The target was a 2OG-Fe(II) oxygenase from Pseudomonadota, or possibly one domain of it, with this sequence: MRRRGVAGPRDRLGSPRNRQRTPRESRRSPGGTMAVRLNLAVRGLFATPVAALEVPDAGRINAALSRAILARRDAHPSVQASNAGGWHSDRDILGWGGAEAAEVIELAKGVAAQLTADRAGAPIRPAWTVSAWANVNTAGHANVAHYHAGAFWSGTYYVEDGGCAADPSLGGEFEMLDPRGPGPGMYAPALKFTGDGASVGGAETIRPKPGLLILFPSWLMHQVRPYRGAGTRISVAFNFSLPA

The site lay mainly along one helix, together with a neighbouring strand and loop. A 67-residue minibinder rested four strands against it, starting from this sequence: MRVIDLKSEDGKYVVRAVELSSDPEDVSVLYFVYRLDGDNLTFIELAEEYKGEIHFTDDGKERKVKL

This is the structural model for those sequences.
Amino acid sequence: MRRRGVAGPRDRLGSPRNRQRTPRESRRSPGGTMAVRLNLAVRGLFATPVAALEVPDAGRINAALSRAILARRDAHPSVQASNAGGWHSDRDILGWGGAEAAEVIELAKGVAAQLTADRAGAPIRPAWTVSAWANVNTAGHANVAHYHAGAFWSGTYYVEDGGCAADPSLGGEFEMLDPRGPGPGMYAPALKFTGDGASVGGAETIRPKPGLLILFPSWLMHQVRPYRGAGTRISVAFNFSLPA
Amino acid sequence: MRVIDLKSEDGKYVVRAVELSSDPEDVSVLYFVYRLDGDNLTFIELAEEYKGEIHFTDDGKERKVKL
Repeated sequence: MRRRGVAGPRDRLGSPRNRQRTPRESRRSPGGTMAVRLNLAVRGLFATPVAALEVPDAGRINAALSRAILARRDAHPSVQASNAGGWHSDRDILGWGGAEAAEVIELAKGVAAQLTADRAGAPIRPAWTVSAWANVNTAGHANVAHYHAGAFWSGTYYVEDGGCAADPSLGGEFEMLDPRGPGPGMYAPALKFTGDGASVGGAETIRPKPGLLILFPSWLMHQVRPYRGAGTRISVAFNFSLPA
Repeated sequence: MRVIDLKSEDGKYVVRAVELSSDPEDVSVLYFVYRLDGDNLTFIELAEEYKGEIHFTDDGKERKVKL
């Protein structure tokens, strides 16, 4: 808006208003003539709520969890689920993982309660049925793409990252797959939509970090990319469901 | 996220208040109760605040901590 230009004393009486000459609202500025302002409304539809939290006092929690999980692995064979290599416990970590496993799961329930409402939007604390387990991955191990039918929330807590936080070349990323497929991102890889969470298809990743807690909707397809380091990655995964 | 620890008057418990916020107008507080044995914390339960007190159960016995 340019503000100059107040016409002299004869403006209202002596000359036809130009057409206009020239176009306003607002704020500003200036300019006596106003262009039409189009009011653009942008909504994100079908959003995927993914929460991430660095758990306080994770060093204490992780020391105890690492000890309990590795002892369990040494005494119990792996279950086959989404794991490609590696060790997957039975879905009963709350029975053997100690107070620290319960502590992590109770924090995850608190996060879920913050992010869950009844259909009218009122606060709710569902009595979740919890299924929780541990994974231990070493070099070359991964988890294949999957989702958790029958749950409402799914999540993971990282006990040991195998060095992945400090060295991205080690892989081991938690990778979330857009359920709509690769779409525009496949055909126009240099472009994205503006706005947080606006997907072009494809995938989003989170690098594991000790003490990181992630929650996501149970319908979200996800995988763990192969770990290439010489260390050990340890995580606790869980599903929250309502009773049948 | 803001974390505040409060030790009970008898020195046996720590209540950790964890402020959880997904946006500025949607803040909740989680109260984690721990037993304190020397320098060691053992998680007991997630409890709720009621009228300035945290009520919980330790080894089958009801306890409380004033905030």

All structures and outcomes here were predicted by a model, and none was tested experimentally.

The target helix offered acidic E103 and E106, nonpolar A102, L107, G110 and V111, and polar Q114. Beside it lay the target's L53, P56, D57 and R60. Each step mutated the current lead, meaning the best binder variant so far.

Step 1 made F43H on the binder's fourth strand, where phenylalanine lay against target A102, E103 and E106. The variant was predicted to bind worse, and the model could not place it reliably. Histidine keeps a flat ring but is smaller and more polar, so it may have covered this patch less well.

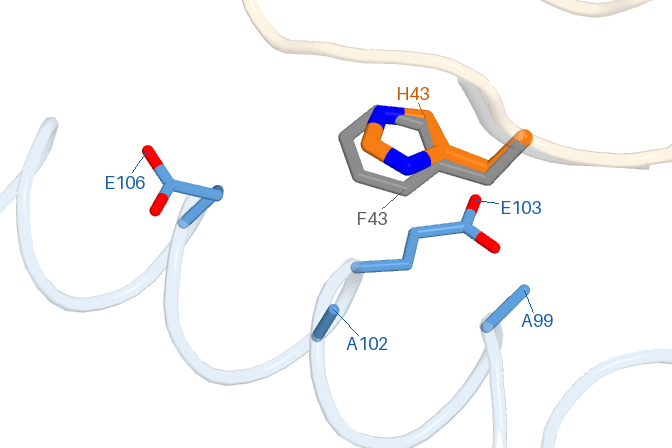
F43H beside target A102, E103 and E106, with the old side chain gray, the new one orange and target residues blue. Throughout, dashed lines are the polar contacts of just the one model drawn; a bond that most other predictions lack is treated as absent in the text.

Step 2 tried F43I, replacing the same ring over target A102, E103 and E106. This was a predicted loss, with no dependable binding geometry. Isoleucine is nonpolar but branched, which suggested that shape mattered here as well as hydrophobicity.

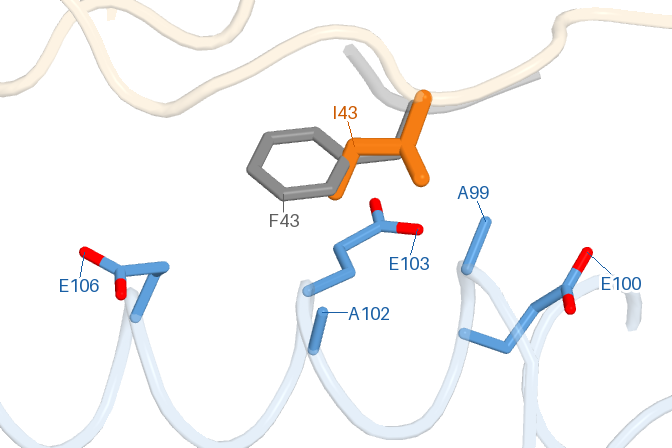
F43I laid onto the current lead's pose, near target A102, E103 and E106.

In step 3, R16Y replaced a second-strand arginine that formed a salt bridge with target D57 while sitting near the like-charged target R60. The mutation was expected to reduce affinity, and the binder's placement became uncertain. Losing the salt bridge probably cost more than was saved by easing the repulsion.

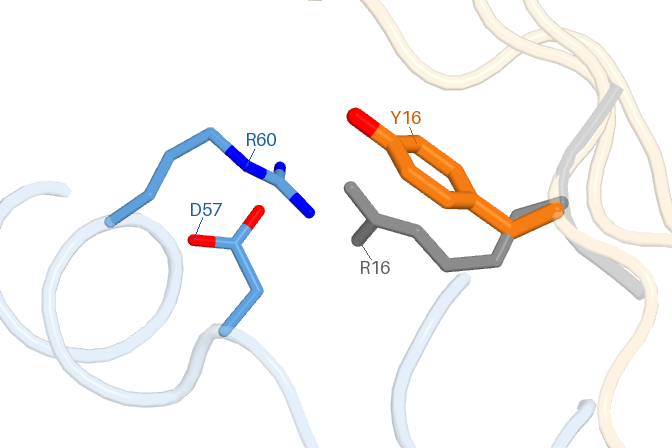
R16Y shown with target D57 and R60.

Step 4 combined Y34D and L46I. The third-strand tyrosine had touched and hydrogen-bonded to target E103, and the fourth-strand leucine had rested on target E106. By the model, the double mutant was less likely to bind, and no reliable complex emerged. Aspartate could have been repelled by E103, though the effects of the two mutations could not be separated.

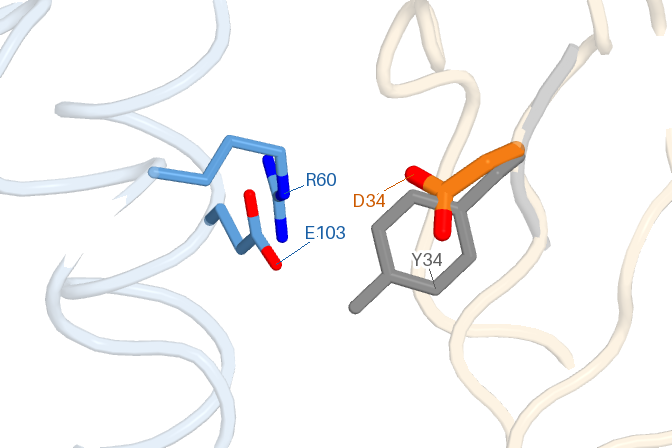
Y34D shown with target R60 and E103.

Step 5 changed that tyrosine alone, with Y34N replacing the side chain bonded to target E103. This was predicted to be deleterious and left the interface unresolved. Asparagine can donate hydrogen bonds, but it was probably too short to reproduce the reach and packing of tyrosine.

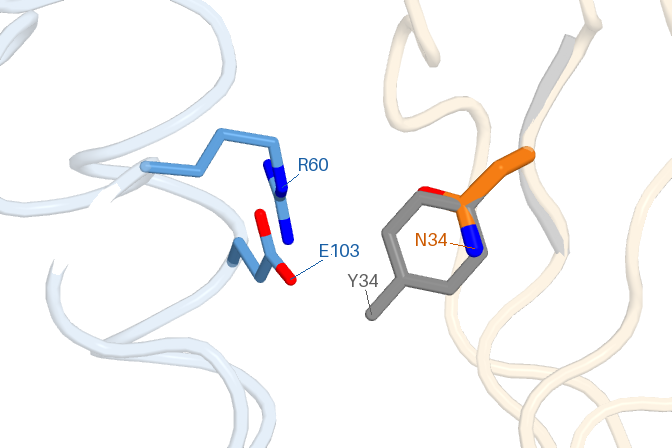
Y34N on the current lead's pose, beside target R60 and E103.

Step 6, F32Y, added a hydroxyl to a third-strand ring that lay against target E103 and L107. The model predicted worse binding and settled on no clear arrangement. A hydroxyl inside an interface needs a partner to replace the water it gives up, and this one may have found neither a partner nor room.

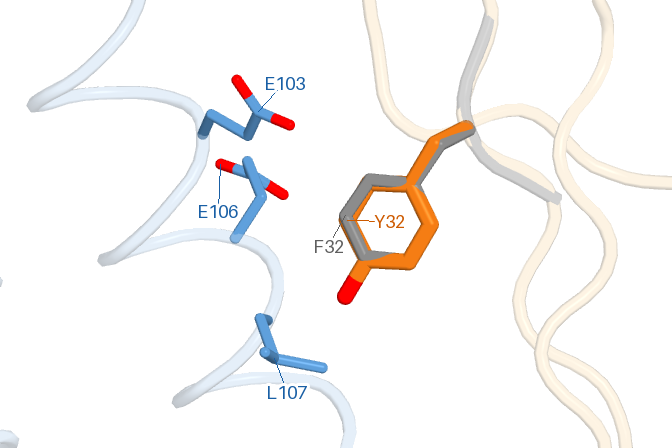
F32Y among target E103, E106 and L107.

Step 7 introduced L20Y on the second strand, where leucine met target V111 and Q114. The result was a predicted loss, without a trustworthy pose. The longer, more rigid tyrosine may not have fitted a space that suited leucine.

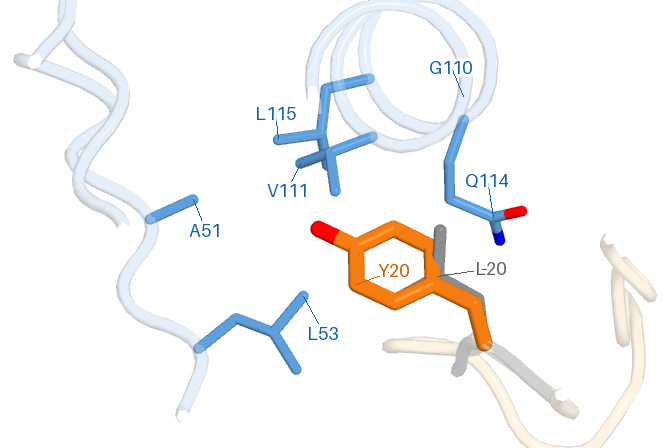
L20Y with target L53, V111 and Q114 nearby.

In step 8, F43N put a small amide in place of the ring covering target A102, E103 and E106. Affinity was expected to fall, and the new contacts could not be established. Asparagine presumably offered too little nonpolar surface. The starting design remained the current lead.

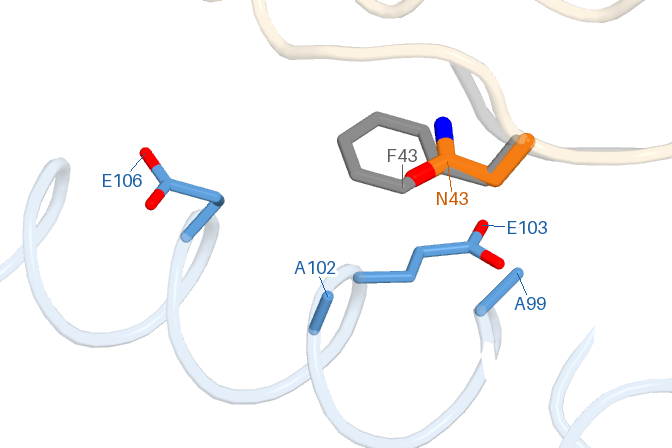
F43N opposite target A99, A102, E103 and E106.

Step 9 made D26N on the third strand, where aspartate had both a side-chain and a backbone hydrogen bond to target Q114. This brought a large predicted gain, and the variant became the current lead. Binder N26 rested against Q114 without either bond, while binder L20 acquired a backbone hydrogen bond to that same glutamine. Asparagine is nearly the shape of aspartate but uncharged, so it may have been easier to shield from water and may have let the neighbouring strand settle. The contacts alone did not explain the size of the effect.

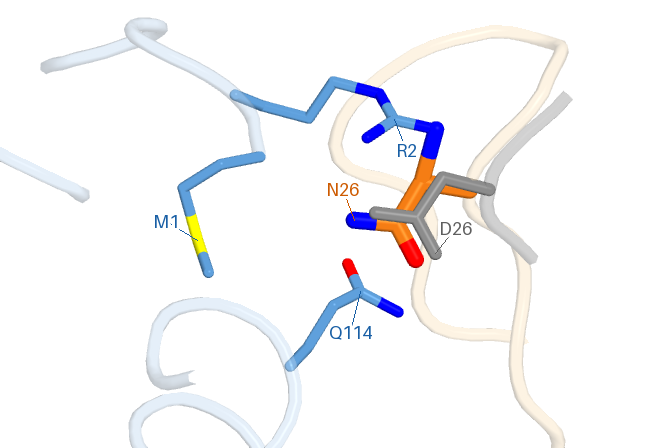
D26N with the target's Q114, M1 and R2.

Step 10 tested F43K on this new background, in which the phenylalanine touched target A99 as well as A102, E103 and E106. The variant was predicted to bind far worse and could not be positioned with confidence. Lysine might seem a natural partner for two glutamates, but the ring probably used their carbon stems and the adjacent alanines as a nonpolar platform.

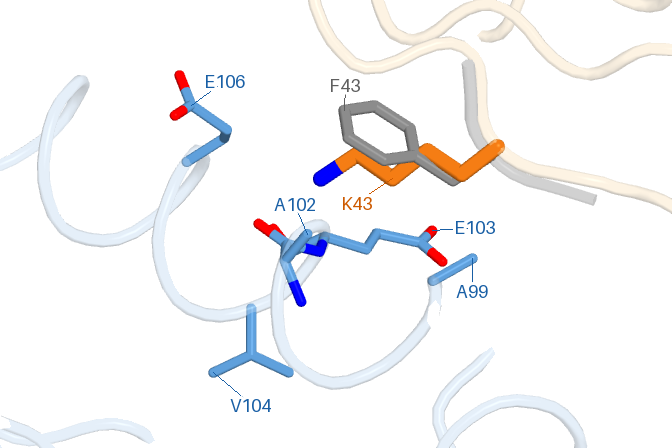
F43K laid onto the current lead's pose, near target A99, A102, E103 and E106.

Step 11, L20E, replaced the leucine that contacted target V111 and Q114 and made a backbone hydrogen bond to the latter. A large predicted loss followed, with no reliable placement. Holding a carboxylate against valine would mean stripping away its water for little return, a plausible cause.

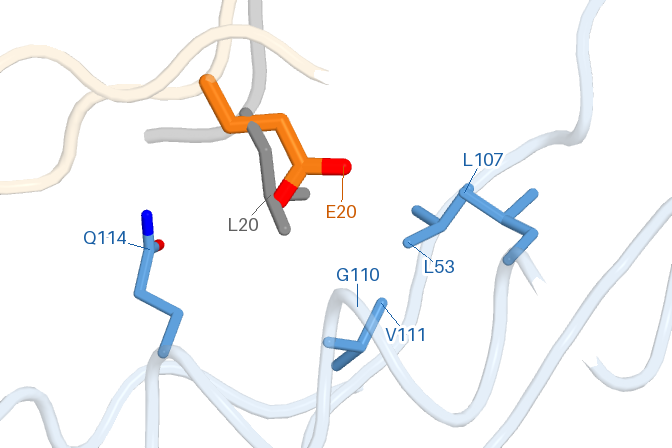
L20E beside target L53, V111 and Q114.

Step 12 paired L30Q with F43L. The third-strand leucine had covered target G110, and the phenylalanine had covered target A99, A102, E103 and E106. The pair was predicted to be strongly deleterious, and the complex was poorly defined. Glycine leaves a shallow hollow on a helix, which leucine may fill better than polar glutamine, and binder position 43 had also lost its ring. Either mutation could have been responsible.

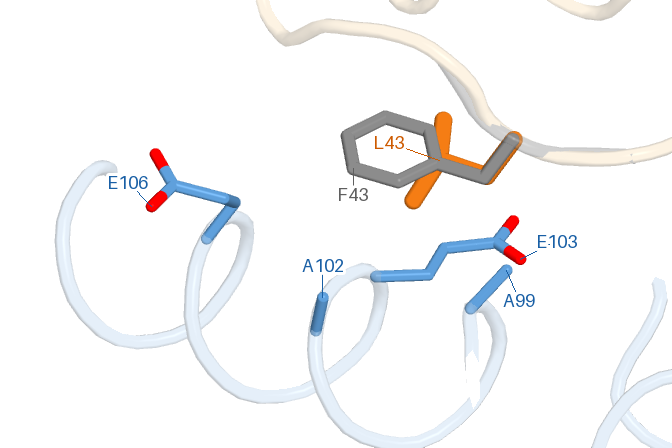
F43L shown with target A99, A102, E103 and E106.

In step 13, L46K changed a fourth-strand leucine that by then only grazed target E106. The mutation was expected to enhance affinity and was carried forward. Binder K46 lay along E106, formed a salt bridge with it and hydrogen-bonded to its backbone, while binder F32 shifted its contact from target E103 to E106. A long, positive side chain probably made better use of this acidic residue than a leucine that scarcely reached it.

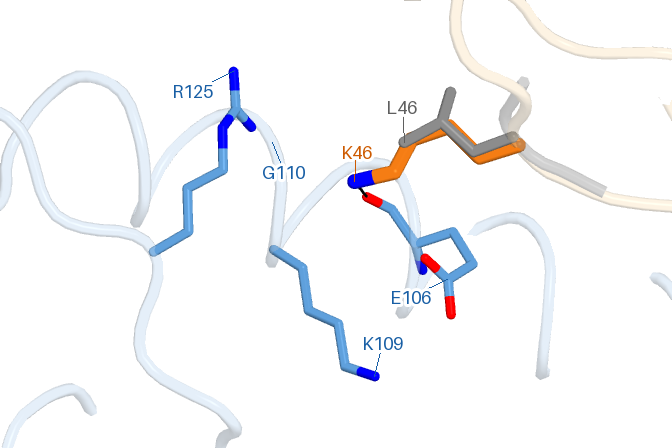
L46K with target E106, K109, G110 and R125.

Step 14 combined M1V and V18I. The binder's terminal methionine had touched target L53 and P56, whereas its second-strand valine had no consistent target contact. By the model, this variant was more likely to bind, and it became the current lead. Binder V1 kept only the L53 contact, and binder I18 brushed target P56 and L107. Elsewhere in the binder, L20 reached target L53, F32 regained target E103, and F43 lost target A99. The extra carbon of isoleucine and the shorter terminal side chain may have allowed a closer nonpolar fit, but neither mutation was tested alone.

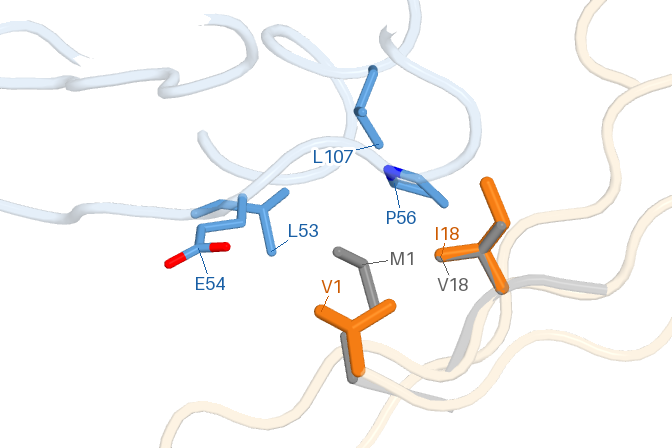
M1V and V18I near target L53, P56 and L107.

Step 15 made A17I at a second-strand position with no persistent contact with the target. It was predicted to bind worse and was set aside. Isoleucine made no lasting contact either, so the interface offered no explanation. Because side chains alternate faces along a strand, this one probably pointed away from the target, where extra bulk might have disturbed the binder's own packing.

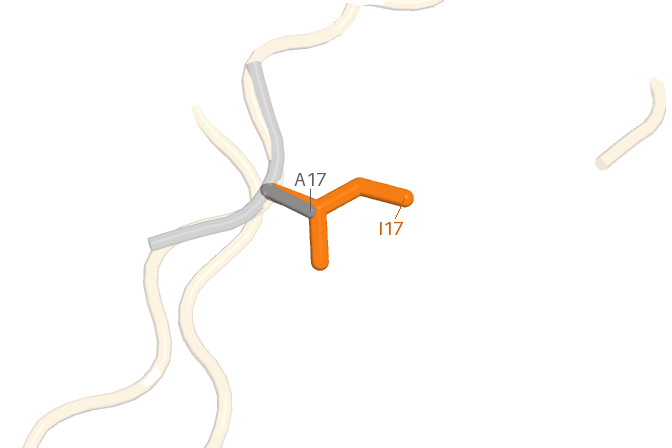
A17I, with no target residue close enough to be drawn.

Step 16 joined N26S with Y34F. The asparagine had rested on target Q114, and the tyrosine had touched and hydrogen-bonded to target E103. Together the mutations were expected to reduce affinity sharply. Binder S26 made side-chain and backbone hydrogen bonds to Q114, while binder S22 lost its backbone bond to that residue. Binder F34 lay against target R60 and E103 with no hydrogen bond, and binder F43 recovered target A99. The missing hydroxyl may have been costly, or serine may have restored the less favourable arrangement seen with aspartate, and this step could not distinguish the two.

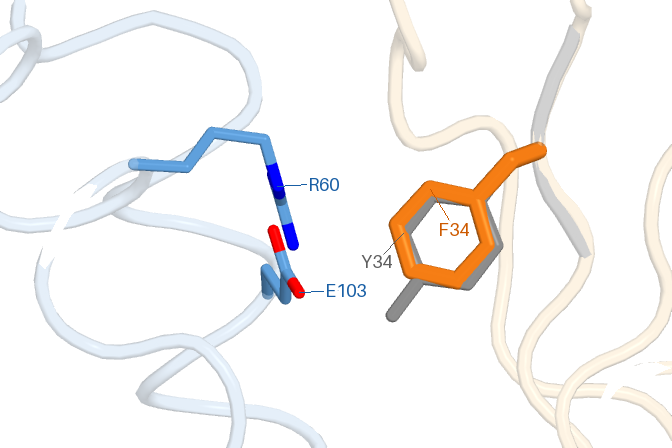
Y34F near target R60 and E103, with the earlier binder laid onto the new pose.

Step 17 tried L20W, at a leucine that now touched target L53 and V111 and kept its backbone hydrogen bond to target Q114. The predicted loss was large, and the model found no convincing way to seat the binder. Tryptophan was probably too bulky for this space, in keeping with the result for tyrosine.

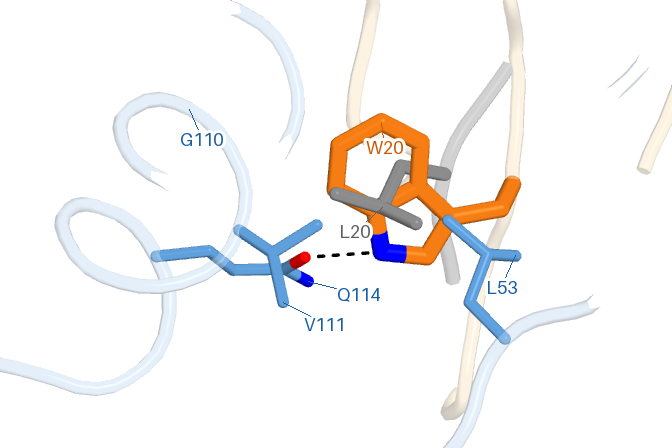
L20W among target L53, G110, V111 and Q114.

The best design overall was the variant from step 14, which carried M1V, V18I, D26N and L46K. It was predicted to bind far better than the start, and its interface was modelled with confidence. Its sequence was: VRVIDLKSEDGKYVVRAIELSSDPENVSVLYFVYRLDGDNLTFIEKAEEYKGEIHFTDDGKERKVKL

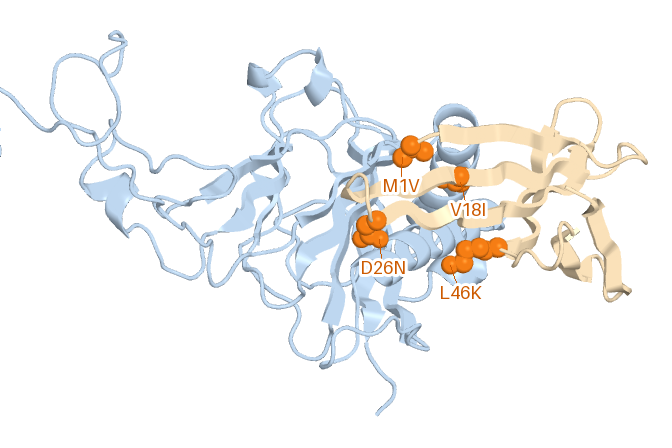
The whole final complex, with the target pale blue, the binder pale orange and the side chains that differ from the start as orange spheres.

Against this target, the predictions favored a sheet bearing well-fitted nonpolar side chains along the helix. That meant phenylalanine at binder position 43, over target A102, E103 and E106, and another at binder position 32, over target E103, E106 and L107. It also meant leucine at binder position 20, against target L53 and V111. Binder L30 over target G110, and binder V1 and I18 near target L53 and P56, belonged to the preferred design too, although they were only varied in pairs.

Around that centre, the predictions favored specific polar partners. The binder's R16 and K46 supplied positive charge for target D57 and E106, its Y34 hydrogen-bonded to target E103, and its neutral N26 suited target Q114 much better than aspartate did. On the binder, they argued against replacing the F43 ring with polar, charged or branched side chains, putting a large aromatic or an acid at position 20, adding a hydroxyl at 32, shortening Y34, trading away the salt bridge at 16, or adding bulk at 17.